# Mutations in a nanobody designed against bacterial valine–tRNA ligase

Target sequence: MPFITEELWHAQGTTSGRERPYELILAQWPNPRAEVSKEATDAIDWVIDLTTNVRSAKNELGIPPGEKLAAFVPSPSDLAASTIERSSAAIERLARLTPVTVGEAPSGPAMQVTALSDVFVIPLEGIIDIEAEKTRLSKALEASQKEVKSLDGRLSNPHFVERAKPEAVEKAKADHAHHSAEVERLQTALARLG

Starting nanobody sequence: QVQLVESGGGMVQPGGSLRLSCAASGFTFSDHRMSWVRRAPGKGPEWVSSILKSPRVTLYADSVKGRFTISRDNAKNTLYLQMNSLKPEDTALYYCAKGGLKYLYDYEDWGQGTQVTVSS

Predicted structure:
């Protein structure tokens, strides 16, 4: 039973309101038939907001939704502190965070995520290689340039152009156009970086 | 056509503050993450900060953490960078850029930049 709830959270930020997250959180709550107090409702809203913002950030950054991230709250509100203490399992399961640490995050690349009034710091060291992006673009440019050069060689060979099947020649031309456009795009991106 | 116009640069003494603005047009601003990038004299581009489509998710380079605050006003199609406790090392041409971060240098469009000079 505990392994089903992650599948129920699919696409939540784009397709549903609060009612589906409420059902998932209440299923994890220690006493789901207990009368729901304002304090319990506030804690649930806080977990929903945190989960929504973390999942949205993962999706936007291309981090797998199942990737478990560390999280730090340097100055938690009273609501955040109590919710972290009492509902750690719900936070870990739904937001896919390691147990939240009250305190300062280590230095290094990190994102800040606001949940209601609380600011979380989520380290990205080892998750996103921000310093390698220029290298990644340069390698992609080299790969596309090699493809263009190879296709130029094939398309300037009269034996290939005259003797190959028409669909093979047209595919080579289409691939050449594709990789040539990619070279232009990558050169522009790198030039903008200087 | 995408246009990004930075403003708010100038000269300031160490410890001072500036607020940069970037007016955006030609695209649906709220659908895109936005970034600030700077280029100091004699150096390559340095990522400063990004804000995701959700204005509640922000990222900062270590060199500016705690001093700079990125924000956006989707109703005004405007990106901001509040820069406090400025240091001479912050002297640079600051660019507003559409995109960035998932691939740090994968910016779709850039502005012309606004100069920030921090000197005593």
């Amino acid at each position: 039973m505990p392994f089903i709830t992650e599948e129920l959270w699919h696409a939540q930020g784009t397709t549903s309101g609060r009612e589906r997250p409420y059902e998932l959180i209440l299923a994890q709550w220690p006493n789901p038939r207990a009368e729901v107090s304002k304090e319990a409702t506030d804690a649930i809203d806080w977990v929903i907001d945190l989960t929504t913002n973390v999942r949205s950030a993962k999706n936007e950054l291309g981090i797998p939704p199942g990737e478990k991230l560390a999280a730090f709250v340097p100055s938690p509100s009273d609501l955040a502190a109590s919710t972290i203490e009492r509902s750690s399992a719900a936070i870990e399961r739904l937001a896919r965070l390691t147990p939240v640490t009250v305190g300062e995050a280590p230095s290094g690349p990190a994102m800040q995520v606001t949940a209601l009034s609380d600011v979380f710091v989520i380290p990205l060291e080892g998750i996103i290689d921000i310093e390698a992006e220029k290298t990644r673009l340069s390698k992609a440019l080299e790969a596309s340039q090699k493809e263009v050069k190879s296709l130029d060689g094939r398309l300037s060979n009269p034996h290939f152009v005259e003797r190959a099947k028409p669909e093979a020649v047209e595919k080579a031309k289409a691939d050449h156009a594709h990789h040539s456009a990619e070279v232009e795009r990558l050169q522009t991106a790198l030039a903008r970086l200087g | 056509q995408v246009q990004l116009v930075e403003s708010g640069g100038g000269m300031v003494q160490p410890g001072g503050s500036l607020r940069l603005s970037c007016a955006a047009s030609g695209f649906t601003f709220s659908d895109h993450r936005m970034s600030w990038v700077r280029r100091a004299p004699g150096k390559g581009p340095e990522w400063v900060s990004s804000i995701l489509k959700s204005p509640r998710v922000t990222l900062y380079a270590d060199s500016v953490k705690g001093r700079f605050t990125i924000s956006r006003d989707n109703a005004k199609n405007t990106l901001y960078l509040q820069m406090n406790s400025l240091k001479p090392e912050d002297t640079a041409l600051y660019y507003c850029a559409k995109g960035g971060l998932k691939y740090l240098y994968d910016y779709e469009d850039w502005g012309q930049g606004t100069q920030v000079t921090v000197s005593s």

The site on valine–tRNA ligase comprised a strand (Ala110–Thr114), a neighbouring helical surface (Asp49–Leu61), and helices bearing Glu133 and Arg185–Leu193. The binder's CDR2 paired with the strand through backbone hydrogen bonds, while its CDR3 reached across the helices. Residues are numbered sequentially along each chain, not by an antibody scheme.

All structures and binding effects were computed, not measured. Each candidate was built on, and compared with, the best design so far (the working design).

## p.Arg56Ile

The predicted verdict on p.Arg56Ile, in CDR2, was unfavorable. Binder Arg56 had formed a salt bridge with target Asp49, lain against Asn53 and Thr114, and paired with the Thr114 backbone. The candidate could not be placed reliably, but a branched, nonpolar side chain may have suited these polar surroundings poorly.

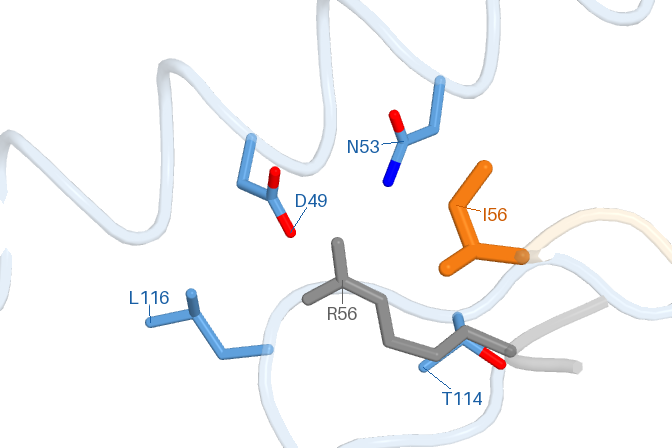
Close-up of p.Arg56Ile, with the old side chain gray, the new one orange, and target Asp49, Asn53, Thr114 and Leu116 blue. Dashes in these pictures mark polar contacts in a single prediction; the text goes by what most predictions agree on, which may be fewer bonds.

## p.Val57Leu

With p.Val57Leu, also in CDR2, predicted binding was far looser than in the working design. Valine had nestled against target Ala57, Met111 and Val113, where helix and strand met. No dependable binding mode emerged for leucine, suggesting that this hydrophobic patch had little room for a longer side chain.

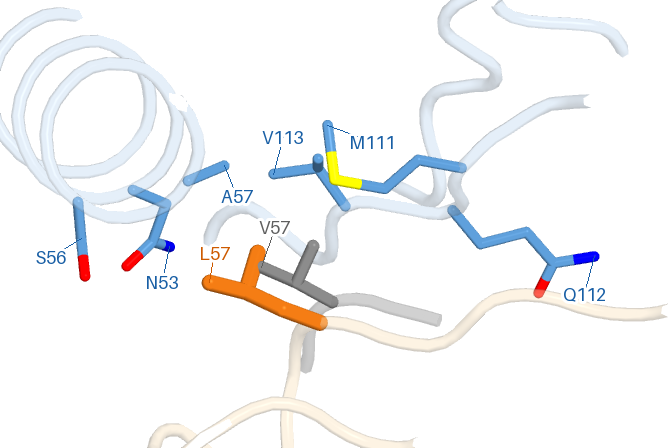
The p.Val57Leu site beside target Ala57, Met111 and Val113.

## p.Gly100Arg

The CDR3 mutation p.Gly100Arg was expected to raise affinity and was carried forward. Neither glycine nor arginine touched the target consistently at this stage, so direct contacts did not explain the gain.

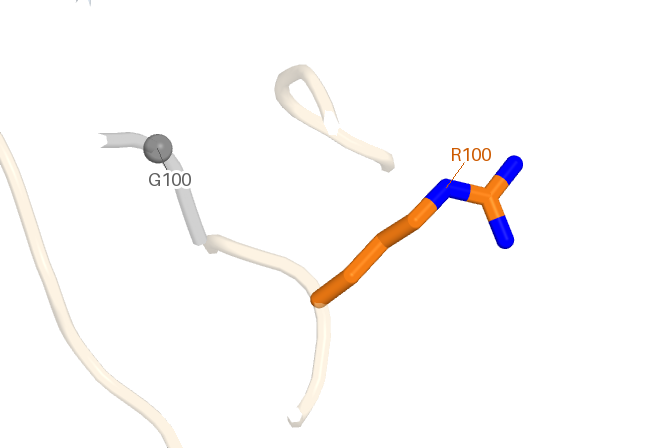
Close-up of p.Gly100Arg, with the previous binder superimposed on the new pose and no target residue near enough to draw.

## p.Lys102Val

The p.Lys102Val candidate lost predicted affinity. In the new working design, this CDR3 lysine had no stable partner, and valine only grazed target Glu133. Binder Tyr103 gained packing against that glutamate, while binder Leu52 lost contact with target Ala57. These small exchanges offered no clear cause.

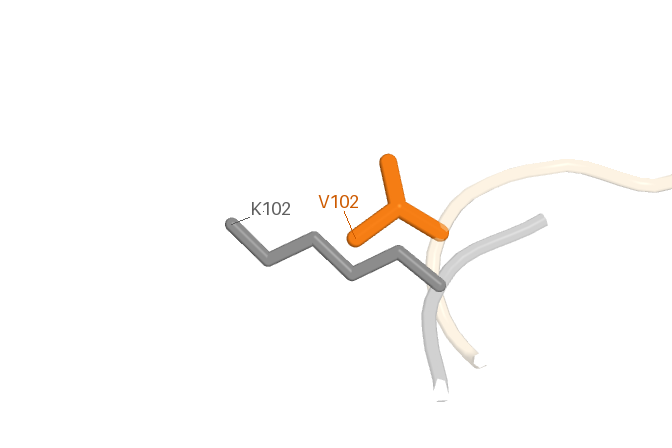
Overlay for p.Lys102Val, with no target residue within drawing range.

## p.Ser54Leu

In the model, p.Ser54Leu performed worse than the working design. The CDR2 serine had brushed target Asn53, Ser56 and Glu60, whereas leucine rested against Asn53 alone. A hydrocarbon side chain, unable to form hydrogen bonds, was probably a poor match for this polar helix face.

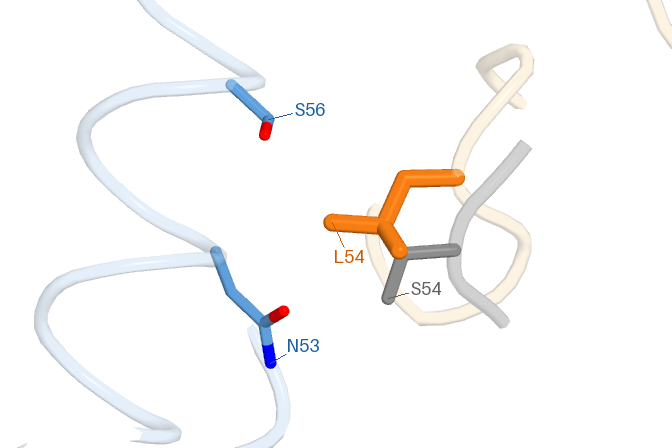
The p.Ser54Leu site with target Asn53 and Ser56.

## p.Tyr103His

Introducing p.Tyr103His had no appreciable effect on predicted binding, and tyrosine was retained. Neither ring engaged the target steadily from this CDR3 position, consistent with the neutral result.

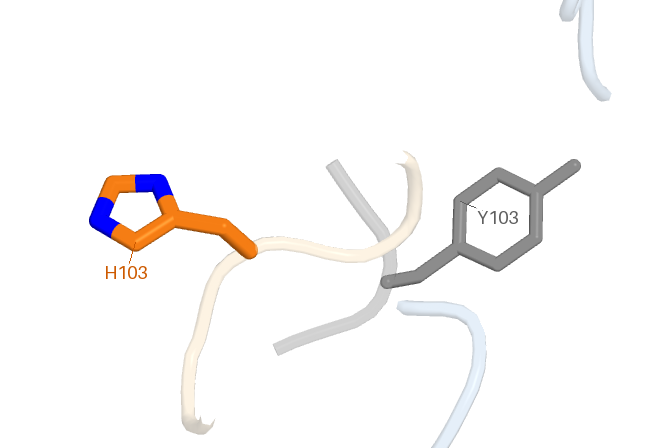
Overlay for p.Tyr103His, with no target residue close enough to show.

## p.Tyr107Phe

For p.Tyr107Phe, the computed verdict was neutral, and the mutation was not kept. The CDR3 tyrosine had leaned on target Arg192. Phenylalanine, lacking the hydroxyl, lay against target Arg185 instead and hydrogen-bonded to it through its backbone. One arginine contact apparently compensated for the other.

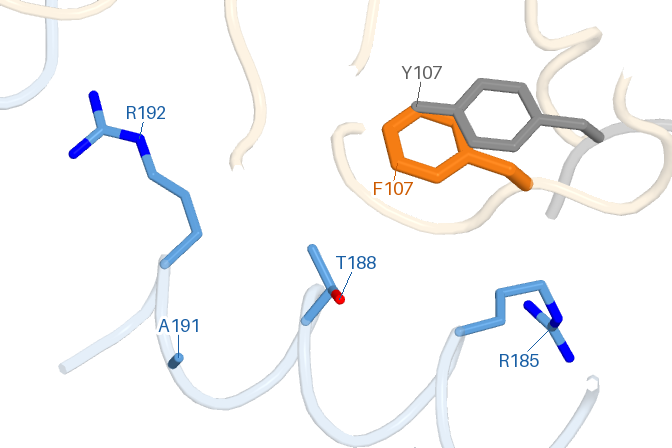
The p.Tyr107Phe site with target Arg185, Thr188, Ala191 and Arg192.

## p.Ser54Asn

The p.Ser54Asn candidate was predicted to bind more tightly and became the working design. Where serine had made only glancing contacts, asparagine hydrogen-bonded to target Asn53 and Ser56 and packed against the latter. Its amide reaches farther than a serine hydroxyl and can both donate and accept hydrogen bonds, which plausibly explained its advantage over both serine and the similarly sized leucine.

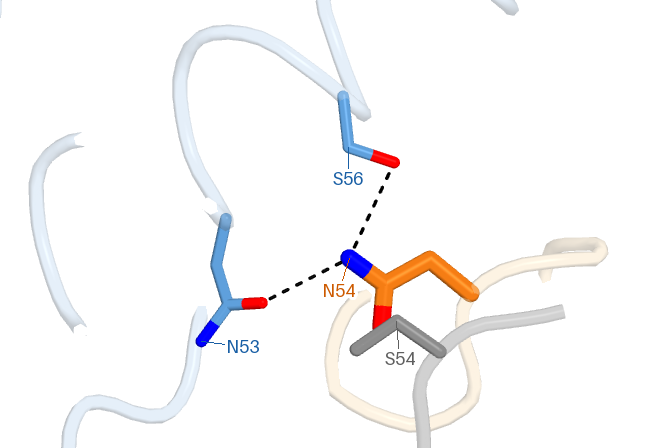
The p.Ser54Asn site with target Asn53 and Ser56.

## p.Leu101Gly and p.Tyr105Leu

Together, the CDR3 mutations p.Leu101Gly and p.Tyr105Leu were expected to raise affinity, and both were carried forward. Binder Leu101 had lacked a steady contact, while glycine lightly touched target Glu60. Binder Tyr105 had lain against target Arg192 and Leu193. Its replacement kept the Leu193 contact, packed against target Glu133 and Lys134, and made a backbone hydrogen bond to Glu133.

The binder also shifted. Its framework Arg39 exchanged a salt bridge with target Glu184 for a hydrogen bond to the Ala191 backbone. Binder Val37 and Pro45 left target Thr188, and the proline settled on target Arg192 and Leu193. A more flexible, less bulky loop may have allowed this seating, but neither mutation could be credited alone.

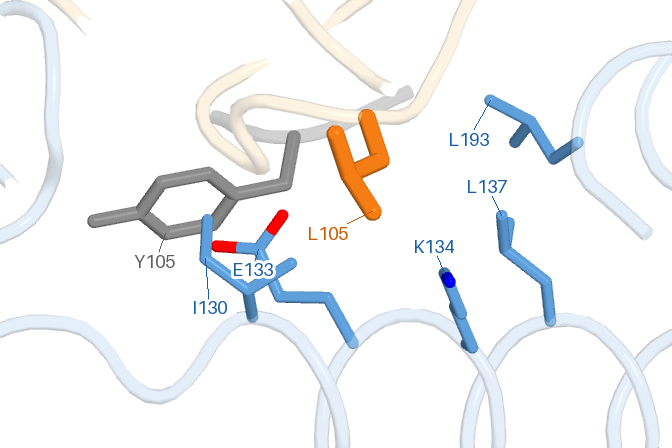
Overlay for p.Tyr105Leu, with target Ile130, Glu133, Lys134, Leu137 and Leu193.

## p.Tyr103Arg

The p.Tyr103Arg candidate kept its predicted affinity and was not adopted. Binder Tyr103 now rested against target Glu133 and Arg136, and arginine preserved both contacts. It placed a positive charge near Arg136, and binder Asp106 lost contact with target Leu137, but the nearby glutamate may have offset the repulsion.

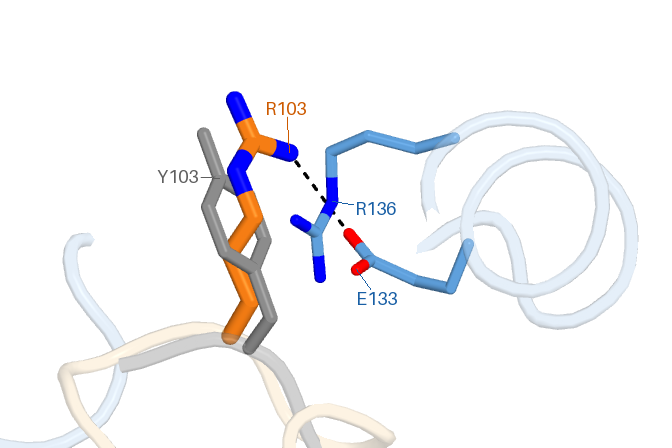
The p.Tyr103Arg site with target Glu133 and Arg136.

## p.Glu108His

Against the target, p.Glu108His was computed to perform worse than the working design. The CDR3 glutamate had lain against target Arg185, whereas histidine found no steady partner, suggesting that negative charge helped there. Farther away, binder Leu59, Tyr60 and Asp62 lost contacts with target Leu124, Ala110 and Pro109, respectively.

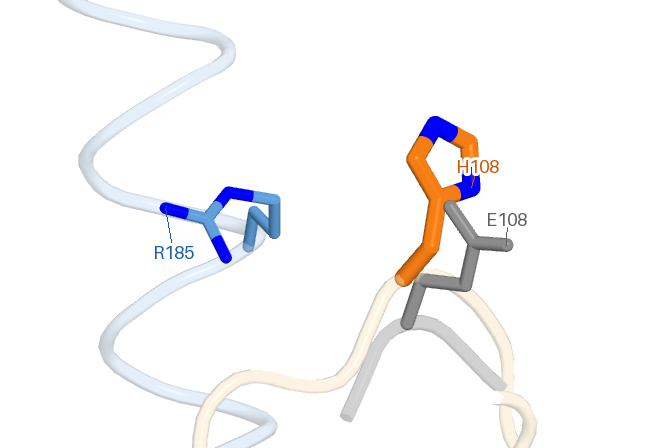
The p.Glu108His site with target Arg185.

## p.Leu59Trp and p.Leu105Glu

When introduced together, p.Leu59Trp and p.Leu105Glu severely impaired predicted binding. In CDR2, tryptophan kept leucine's contacts with target Met111 and Leu124, added Leu61 and Ala110, and hydrogen-bonded to the Ala110 backbone. In CDR3, glutamate gave up leucine's interactions with target Glu133, Lys134 and Leu193. It formed a salt bridge with target Arg136 and touched Leu137 and Ala189, but sat near the like-charged Glu133.

The binder moved, returning its Val37 and Arg39 to target Thr188 and Glu184 and pulling its Pro45 off target Arg192 and Leu193. Charge repulsion or tryptophan's bulk could have been responsible, and the pair did not distinguish them.

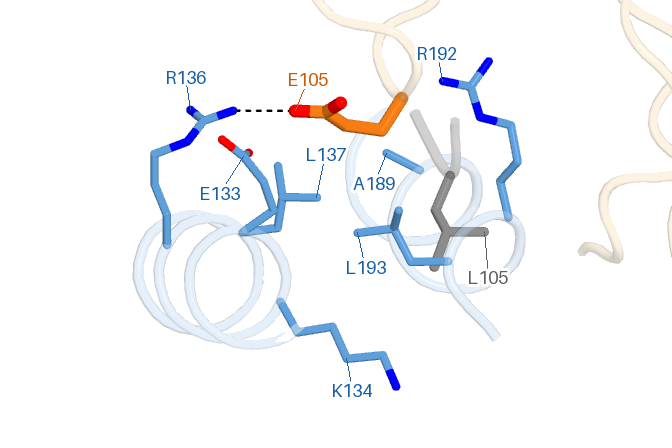
The p.Leu105Glu site among target residues including Glu133, Lys134, Arg136 and Leu193.

## p.Gly101Lys

In CDR3, p.Gly101Lys was expected to lower affinity. Lysine lost glycine's light touch on target Glu60 and gained no stable partner. Binder Arg39 and Pro45 also lost contacts with target Ala191–Leu193. Glycine may have permitted a loop shape that supported this framework seating.

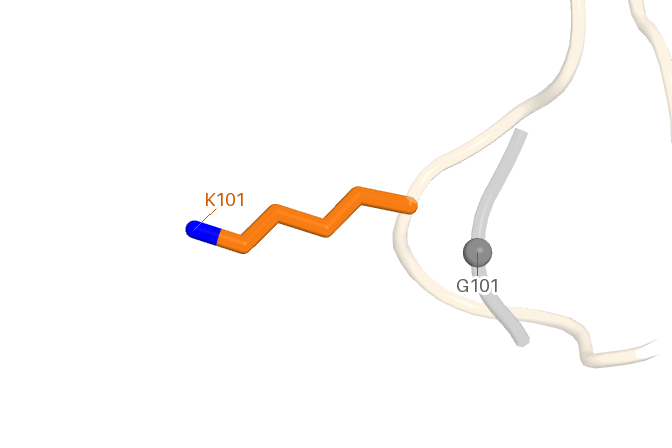
Overlay for p.Gly101Lys, with no target residue near enough to draw.

## p.Val57Tyr

The p.Val57Tyr candidate suffered a large loss of predicted affinity. A bulky phenol replaced the valine lodged against target Ala57, Met111 and Val113, and the complex could not be modelled with confidence. As with leucine, crowding was the likely cause.

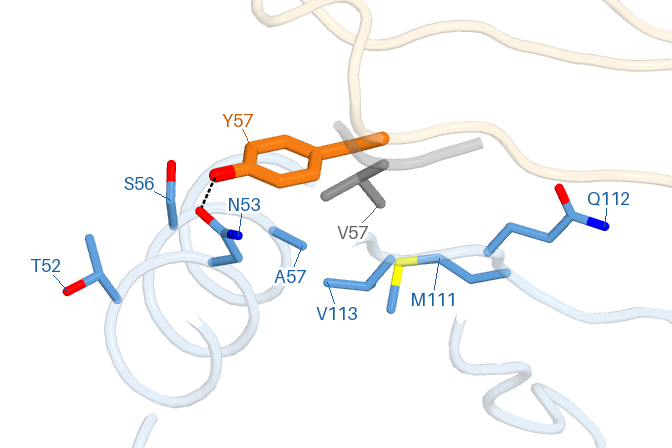
The p.Val57Tyr site beside target Ala57, Met111 and Val113.

## p.Asp106Trp

The modelled p.Asp106Trp candidate fared worse than the working design. Tryptophan kept this CDR3 position's contact with target Leu137 and added Leu186, but forfeited the salt bridge to Arg185. Binder Arg39 and Pro45 also lost contacts with target Ala191, Leu193 and Gly194. Extra nonpolar surface apparently did not repay those losses.

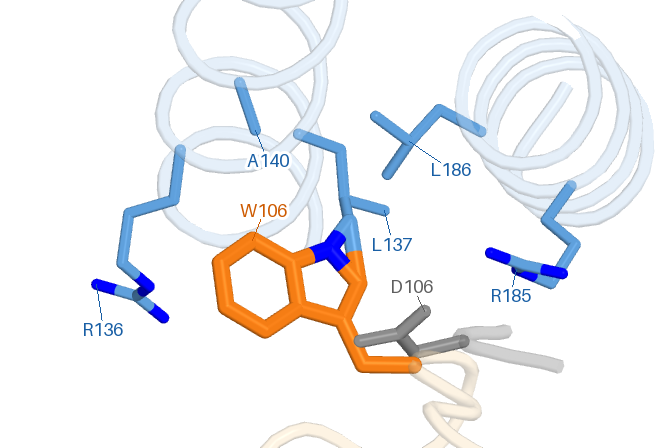
The p.Asp106Trp site beside target Leu137, Arg185 and Leu186.

## p.Leu104Pro

Placing p.Leu104Pro in CDR3 impaired predicted binding. The leucine backbone had hydrogen-bonded to target Glu133, whereas proline merely skimmed target Leu61. Binder Arg39 and Pro45 again lost contacts. Proline lacks a backbone NH and restricts loop geometry, and either property could have broken the hydrogen bond.

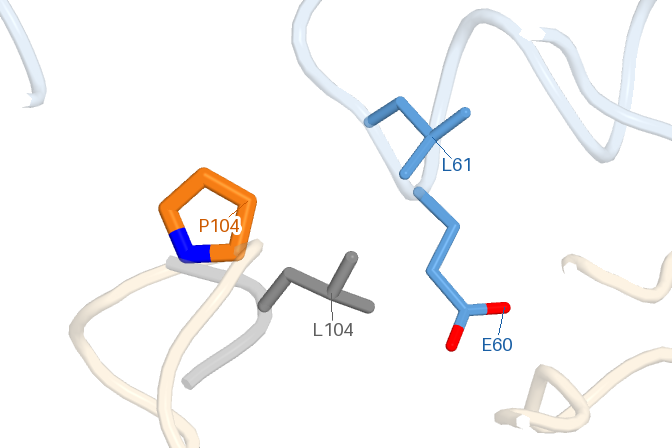
Overlay for p.Leu104Pro, with target Glu60 and Leu61.

## p.Leu52Val

The predicted verdict on p.Leu52Val, in CDR2, was neutral, and leucine stayed. The shorter valine still met target Glu60 and Leu61 but no longer reached Ala57. Binder Asn54 and Val57 lost packing against target Ser56 and Val113, respectively, while binder Leu59 gained a possibly compensating contact with target Leu61.

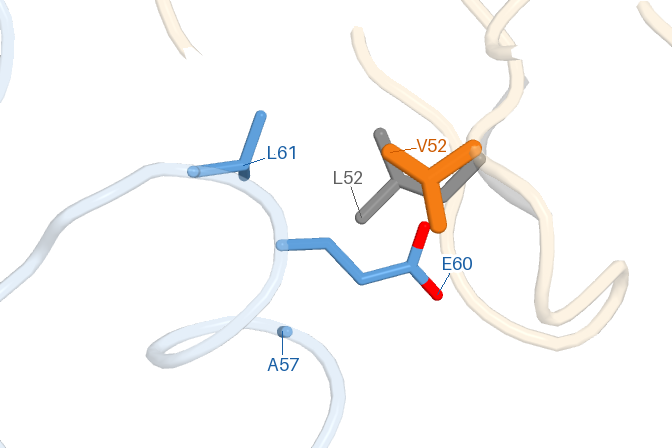
The p.Leu52Val site with target Ala57, Glu60 and Leu61.

## p.Leu52Val and p.Arg56Gln

With both p.Leu52Val and p.Arg56Gln, predicted binding was on par with the working design, and neither was kept. Valine made the same contacts as it had alone. Glutamine lost the salt bridge to target Asp49 but preserved packing against Asn53 and Thr114 and the backbone pairing with Thr114. Set beside the isoleucine result, this suggested that a flexible, polar side chain mattered more than charge at binder position 56.

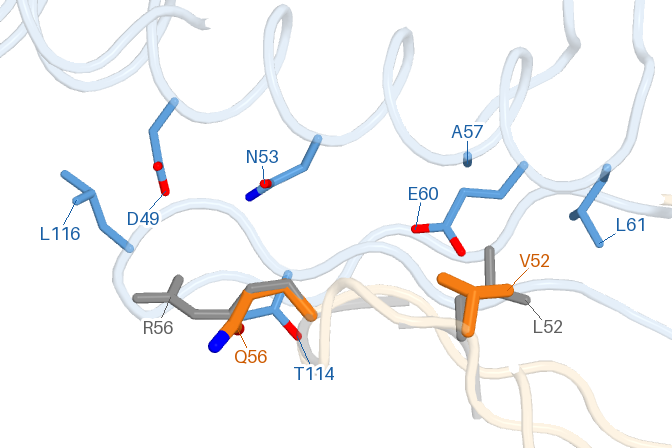
The p.Arg56Gln and p.Leu52Val sites among target residues including Asp49, Asn53, Glu60, Leu61 and Thr114.

## The design carrying p.Ser54Asn, p.Gly100Arg, p.Leu101Gly and p.Tyr105Leu

The best design overall carried these four mutations and was predicted to bind far better than the starting nanobody.

Final sequence: QVQLVESGGGMVQPGGSLRLSCAASGFTFSDHRMSWVRRAPGKGPEWVSSILKNPRVTLYADSVKGRFTISRDNAKNTLYLQMNSLKPEDTALYYCAKGRGKYLLDYEDWGQGTQVTVSS

Its interface was modelled with confidence. Binder Arg100, initially without a partner, now formed a salt bridge with target Glu182 and lay against target Arg185 despite their like charges.

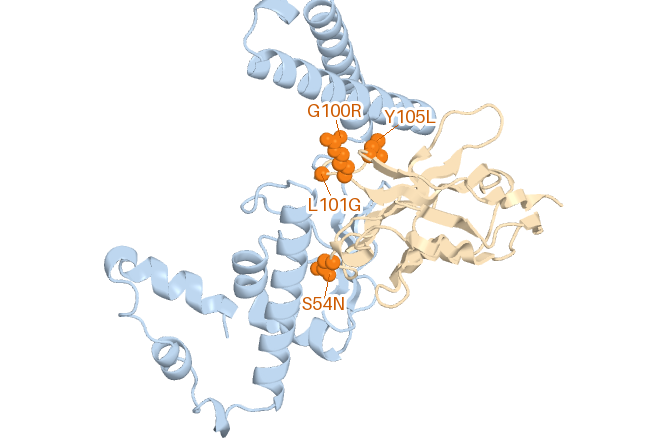
The whole final complex, with the target pale blue, the binder pale orange and the mutated side chains as orange spheres.

## What the target wants from a binder

The predictions favored a CDR2 paired backbone to backbone with the target strand. Binder position 57 was best served by compact valine, with both larger replacements heavily penalized. Position 54 favored an amide able to reach target Asn53 and Ser56. Binder position 52 accepted leucine or valine, and position 56 accepted arginine or, alongside Val52, glutamine.

In CDR3, the predictions favored Arg100, the combination of Gly101 and Leu105, a backbone at 104 and 105 free to bond with target Glu133, and acidic residues at 106 and 108 beside target Arg185. The preferred pose also seated framework Arg39 and Pro45 against target Ala191–Gly194. Binder positions 103 and 107 tolerated the replacements tried.

The binder features disfavored were isoleucine at 56, leucine at 54, lysine at 101, valine at 102, proline at 104, aromatic rings in place of the acids at 106 and 108, and tryptophan at 59 combined with glutamate at 105.